# Shaping a nanobody against a Streptosporangiales ATP-binding protein

The target, an ATP-binding protein from Streptosporangiales or possibly one domain of it: MSRSESLAAFLRVQAWRRLDRVESNDDGRNARSALALLDTAAYAACLPDDDPLILMLDEAGCYGPLGCEEFDPGEAATRLIRRWEGGEPHELLLAIPSVIAASG

The starting nanobody: EVKLVESGGGLVQPGGSLRLSCAASGRNIKYYAMGWYRQTPGKQRDLVAGIDDFGSTEYGDSVKGRFTISRDNTKNTVYLQMNSLKPEDTAVYYCAASSLDDLDDESIQYWGQGTQVTVSS

This is the structural model for those sequences.
Amino acid sequence: MSRSESLAAFLRVQAWRRLDRVESNDDGRNARSALALLDTAAYAACLPDDDPLILMLDEAGCYGPLGCEEFDPGEAATRLIRRWEGGEPHELLLAIPSVIAASG
Amino acid sequence: EVKLVESGGGLVQPGGSLRLSCAASGRNIKYYAMGWYRQTPGKQRDLVAGIDDFGSTEYGDSVKGRFTISRDNTKNTVYLQMNSLKPEDTAVYYCAASSLDDLDDESIQYWGQGTQVTVSS
């Protein structure tokens, strides 16, 4: 699995988590979050592994050492992704390094 | 849909302890971030403690180190252990649930009826 595919897979898992929570009393926000995360996953799946966004995420520590391509951004970035409810796909990806750096 | 019922409030002396329980019925709490809020007359509800579905916790500054939130999804129950109680902890305490993974007041979907905690000599 490529780094871009691993990122997309992680985002799909988070989208499914929000879909599991859908209920009538959530103002549509669970579904909206799930759709935004799926949109970001589709965007990410099209990125080559040498895309500046993928390289930026690698530099931020979201991937393991050489030969380990599983996307694992840590707890702070996972929380950012779980709470994402809209915006452009690249905006979420750009926010990940900032959240990781702030959590130090 | 979930219904929340608090218990365990009462009158206690300063320095004492109480344990609040929030029994949920309907949908299991594993789908929700859970929290405890408190309100004194004439003031807004304030978040006291929150716990997400992965067990990560957060606390209001005035209760850090004294209060502990926990969840038991198999019993569909959330707890608040309150130690070293002070008169300023006197309030009505509410259990809260949000499927939005966010315990901001605007994101809370379900509230309990409240349980009174009074800290007085």

Numbering is sequential along each chain. The site is rich in arginine, and the nanobody's binding loops (CDRs) use Asp52, Asp53 and Asp101 to form salt bridges with target Arg17, Arg21 and Arg79. Several binder side chains also hydrogen-bond to Glu23 on a target loop.

All structures and binding outcomes here are computed predictions, not laboratory measurements. Each candidate changes the parent sequence, the best nanobody so far, and replaces it only if favored.

## CDR3 and its neighbors

What happens when binder Leu100 changes to Ser?

Result: The predicted effect is neutral, and Leu100 stays. Packing against target Arg29 gives way to a hydrogen bond, apparently an even trade.

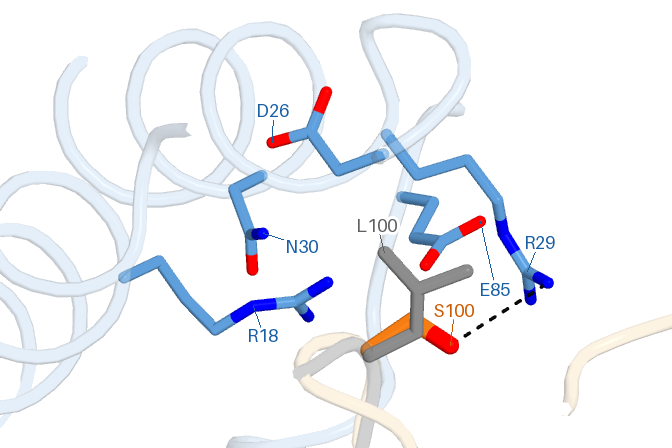
Leu100 to Ser beside target Arg29 and Asn30, with the old side chain gray, the new one orange and target residues blue. Here and below, any dashes link polar atoms that lie close in one sampled model; a bond that most other predictions lack is treated as absent in the text.

What about Phe54 to Trp with Ser99 to Ala?

Result: The pair scores below the parent sequence, with no reliable placement. Alanine cannot make serine's side-chain hydrogen bonds to target Glu23 and Asn30, though either change could be responsible.

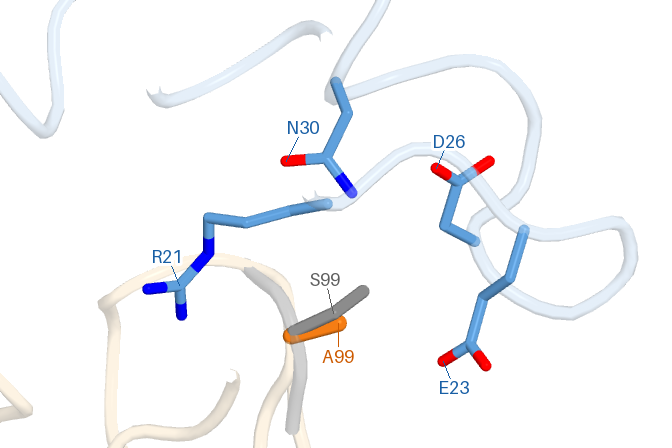
Ser99 to Ala near target Glu23 and Asn30.

How does Gln109 to Leu fare?

Result: It scores about level and is not kept. Hydrogen bonds to target Glu23 and Asn25 become glancing contacts, suggesting they are dispensable here.

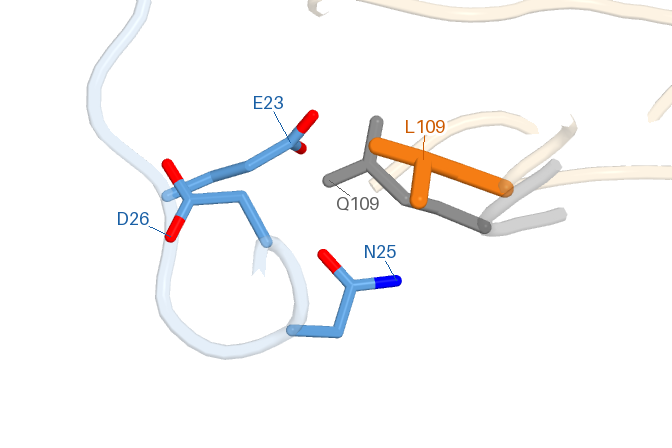
Gln109 to Leu near target Glu23, Asn25 and Asp26.

What comes of Tyr32 to Asn with Leu100 to Trp?

Result: The calculation strongly disfavors them. Tyr32's ring and hydrogen bond at target Glu23 are removed, but no dependable structure emerges to explain the drop.

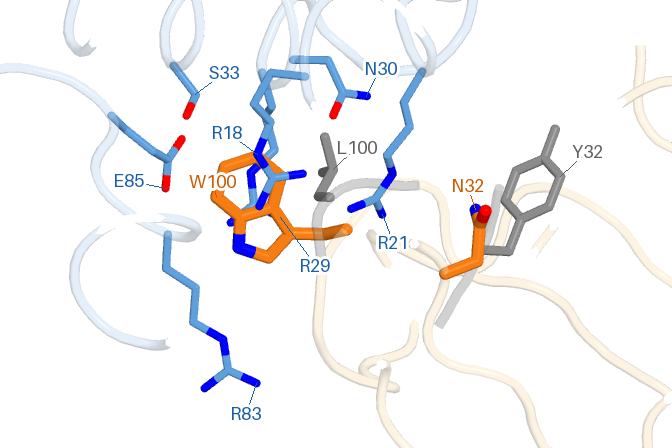
Tyr32 to Asn and Leu100 to Trp, with target Arg21 and Arg29.

And Ser99 to Leu?

Result: The predicted effect is strongly negative, and the binding geometry is uncertain. Leucine lacks the hydroxyl that bonds to target Glu23 and Asn30, and may crowd this polar spot.

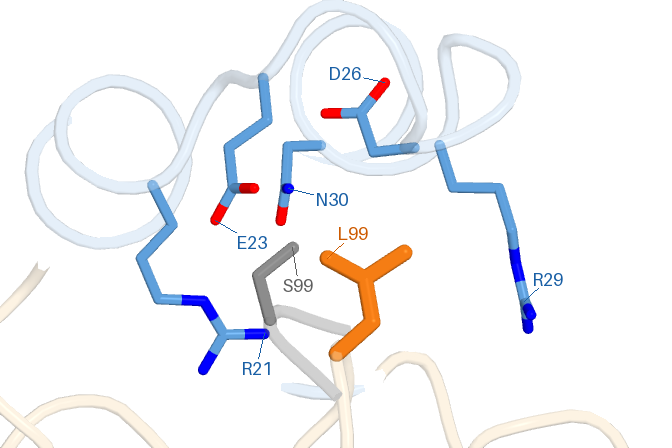
Ser99 to Leu near target Glu23 and Asn30.

What do Ile29 to Val and Gln109 to Tyr do?

Result: They score far below the parent sequence, without a trustworthy arrangement. Ile29 has no steady target contact, so tyrosine's bulk near target Glu23 is one suspect, although valine could reshape CDR1.

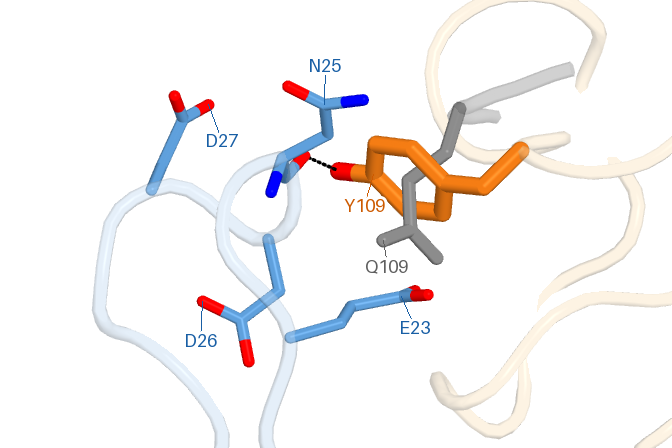
Gln109 to Tyr near target Glu23 and Asn25.

## The arginine-rich helices

How does Asp53 to Gly affect the complex?

Result: It is predicted to destabilize it greatly, leaving no clear binding mode. Losing salt bridges to target Arg17 and Arg21 is the likely cause, and glycine may also loosen CDR2.

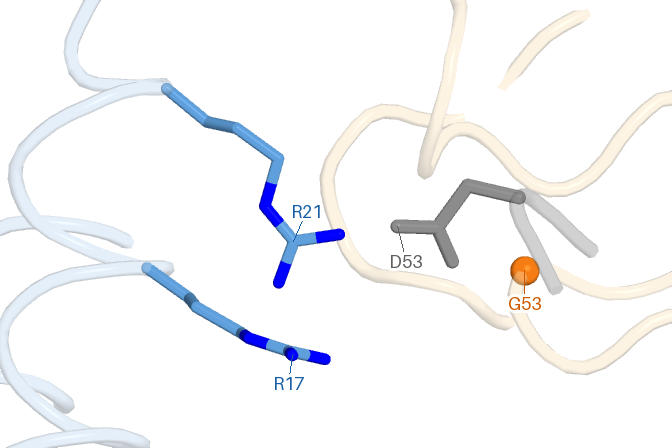
Asp53 to Gly beside target Arg17 and Arg21.

What does Leu100 to Trp do alone?

Result: It is favored and carried forward. Leucine rests against target Arg29, while tryptophan also reaches target Arg18, Asn30, Ser33, Arg83 and Glu85. Its broad ring plausibly suits arginine's flat charged group and long stem. This implicates Asn32 in the earlier pairing.

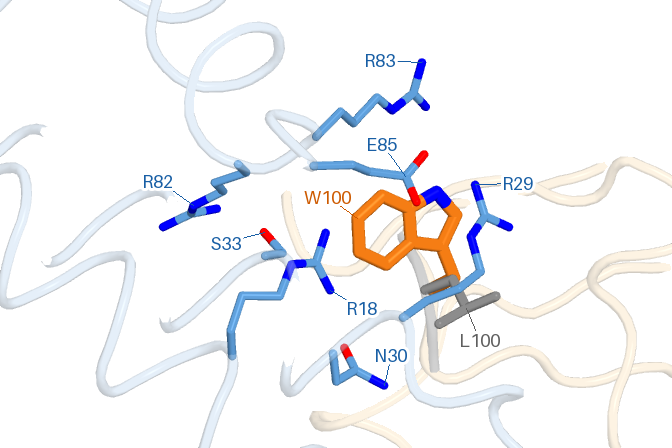
Leu100 to Trp among target Arg18, Arg29, Arg83 and Glu85.

## The target's Glu23 loop and Arg79 helix

What follows from Tyr32 to Trp with Ser99 to Asp?

Result: The predicted effect is strongly negative, with no reliable structure. A larger ring may fit poorly against target Glu23, or aspartate may be repelled by it.

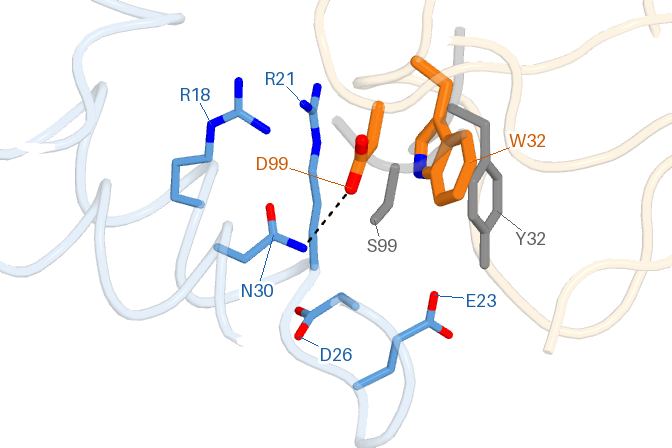
Tyr32 to Trp and Ser99 to Asp near target Glu23 and Asn30.

How about Tyr32 to Phe with Tyr110 to Gly?

Result: This candidate is disfavored. Both tyrosines press against target Glu23 and hydrogen-bond to it, whereas phenylalanine only grazes it and glycine makes no lasting contact. Either loss could matter.

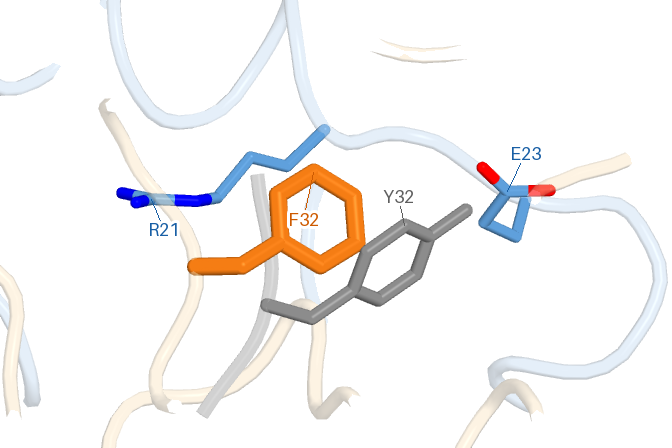
Tyr32 to Phe near target Arg21 and Glu23.

What is the effect of Phe54 to Met with Ser56 to Gly?

Result: The predicted effect is positive, and both are kept. Phenylalanine leans on target Arg82, while flexible methionine lies against target Glu75 and Arg79, perhaps fitting that helix better. Binder position 56 makes little contact either way, but its contribution cannot be separated.

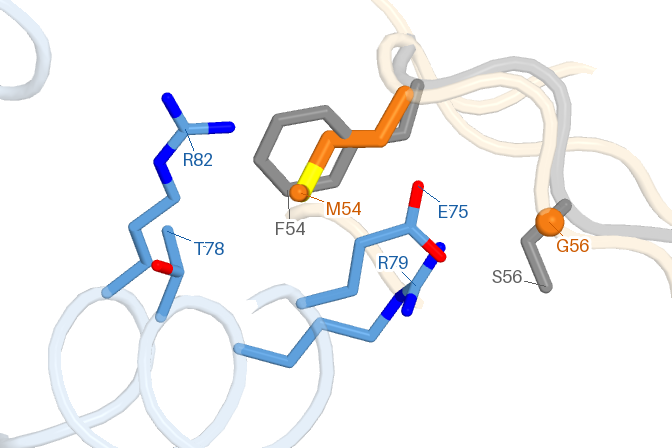
Phe54 to Met and Ser56 to Gly beside target Glu75, Arg79 and Arg82.

Where do Tyr32 to Trp and Tyr110 to Glu land?

Result: They score far below the parent sequence. Trp32 still touches target Glu23 and Glu110 bonds to target Asn25, but both tyrosine hydrogen bonds to Glu23 disappear. The added negative charge may also repel it.

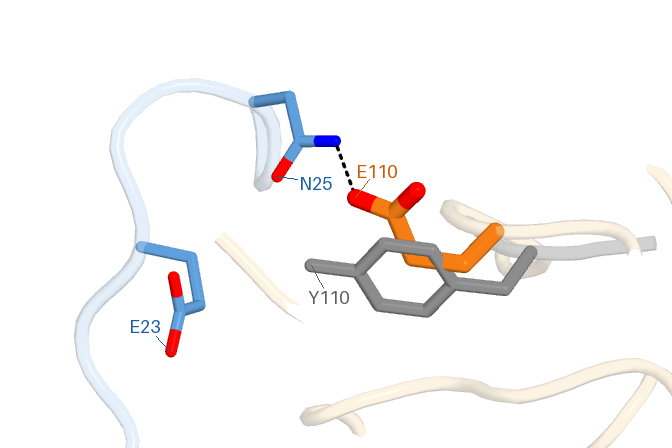
Tyr110 to Glu near target Glu23 and Asn25.

What about Arg27 to Trp with Tyr110 to Ser?

Result: The pair is strongly disfavored by the calculation. Binder position 27 trades a hydrogen bond to target Asp20's backbone for packing against target Glu23. Ser110, probably too short, loses tyrosine's hold on that glutamate.

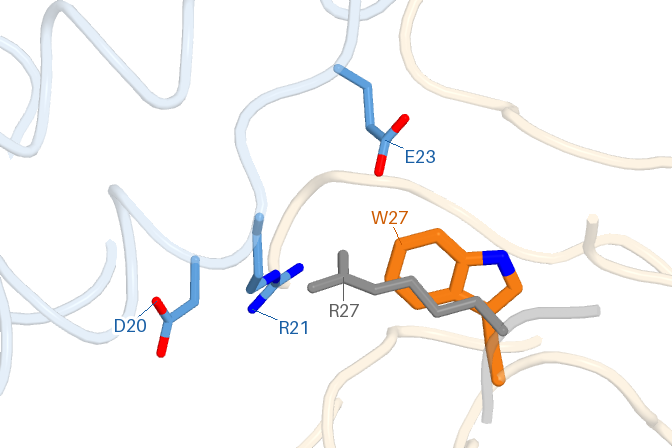
Arg27 to Trp near target Asp20 and Glu23.

## Around the center of CDR3

How do Arg27 to Trp and Trp100 to His fare?

Result: They are predicted to destabilize the complex greatly. Histidine probably covers less of the surface between target Arg18 and Glu85, but the placement is uncertain and Arg27 is lost too.

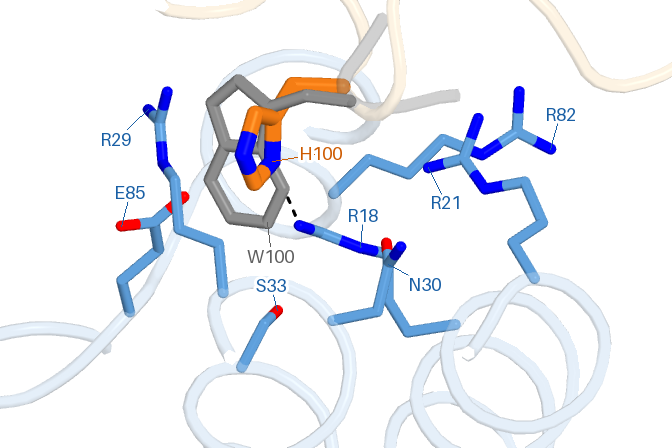
Trp100 to His near target Arg18, Arg29 and Glu85.

And Tyr31 to Phe with Trp100 to Ser?

Result: This candidate scores above the parent sequence and replaces it. Ser100 keeps only the packing against target Arg29, but Phe31's backbone now bonds to target Arg21, and binder Asp52 gains a salt bridge to target Arg83. Such shifts may compensate, though the contacts do not clearly explain the gain.

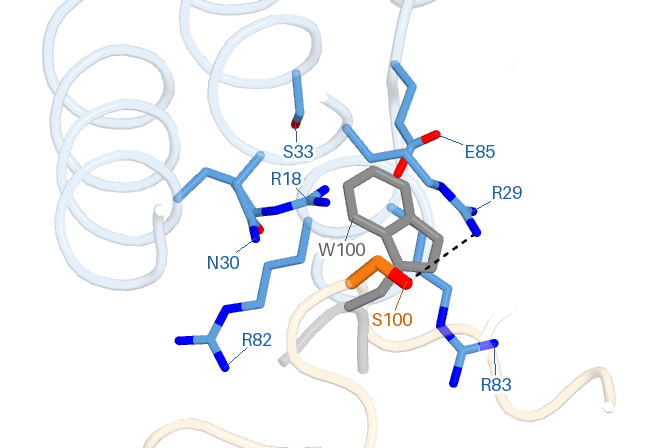
Trp100 to Ser near target Arg29 and Arg83.

What happens with Met54 to Phe and Gln109 to Asn?

Result: The predicted effect is negative. Methionine by now spans target Glu75, Thr78, Arg79 and Arg82, while phenylalanine reaches only the last. The shorter Asn109 bonds to target Asn25's backbone but loses target Glu23. Either retreat could contribute.

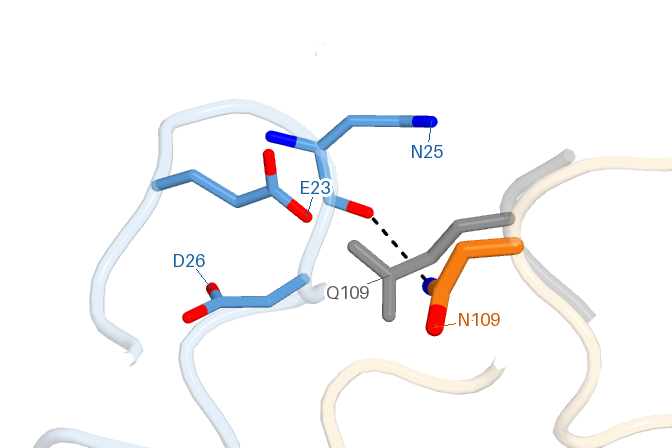
Gln109 to Asn near target Glu23 and Asn25.

What do Asp101 to Ser and Tyr110 to Arg bring?

Result: The calculation strongly disfavors them. Ser101 contacts target Arg82 and Arg83 but gives up salt bridges to target Arg17 and Arg21. Arg110 replaces ring packing with a salt bridge to target Glu23, which apparently does not make up for the losses.

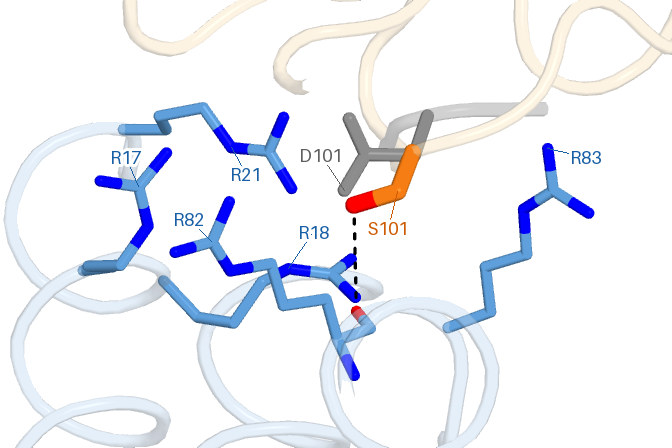
Asp101 to Ser among target Arg17, Arg21, Arg82 and Arg83.

How about Ser100 to Trp with Asp102 to Lys?

Result: The pair is predicted to stabilize the complex and is carried forward. Tryptophan regains its broad packing. Lys102 gives up a salt bridge to target Arg29 and rests against target Arg83 despite their like charges, so it may be merely tolerated.

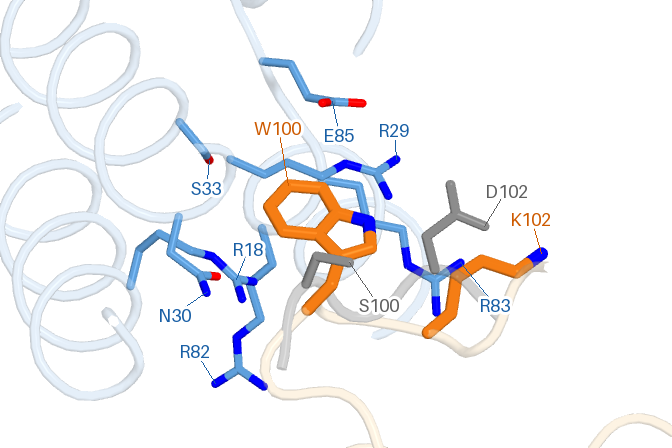
Ser100 to Trp and Asp102 to Lys near target Arg29 and Arg83.

What comes of Met54 to Phe with Trp100 to Arg?

Result: They score far below the parent sequence, with no dependable geometry. Both changes replace broadly packed side chains, and Arg100 may be repelled by target Arg18, Arg29 and Arg83.

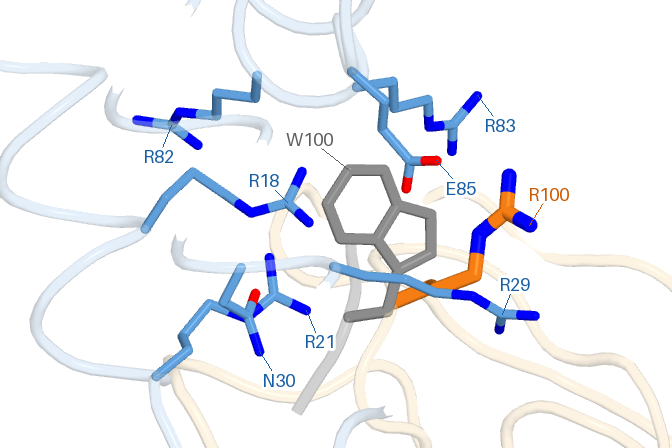
Trp100 to Arg among target Arg18, Arg29 and Arg83.

## The whole interface

The best design carries Tyr31 to Phe, Phe54 to Met, Ser56 to Gly, Leu100 to Trp and Asp102 to Lys. It scores far above the start, and its interface is predicted with confidence.

Its sequence: EVKLVESGGGLVQPGGSLRLSCAASGRNIKFYAMGWYRQTPGKQRDLVAGIDDMGGTEYGDSVKGRFTISRDNTKNTVYLQMNSLKPEDTAVYYCAASSWDKLDDESIQYWGQGTQVTVSS

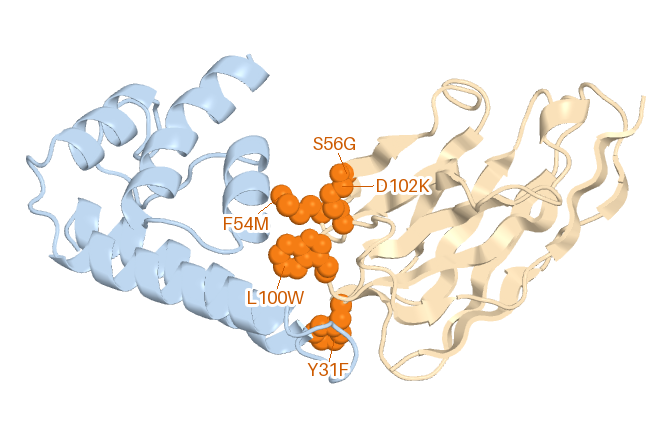
The final complex, with the target pale blue, the binder pale orange and changed side chains as orange spheres.

The predictions favor a binder that meets this target's arginines with acidic side chains at positions 52, 53 and 101, with the clearest evidence for Asp53. Around target Glu23, they favor keeping binder Tyr32 and Tyr110, which supply both rings and hydrogen bond donors. Binder position 99 does best as small, polar serine.

For packing, tryptophan is favored over leucine at binder position 100, although serine is also accommodated. Flexible Met54 appears to suit the target's Arg79 helix, on evidence from paired changes only.

The predictions argue against removing Asp53 or placing a bulky hydrophobe at binder position 99. Less certainly, because those changes come in pairs, they also discourage replacing binder Arg27, Tyr32, Asp101 or Tyr110, or putting histidine or arginine at position 100.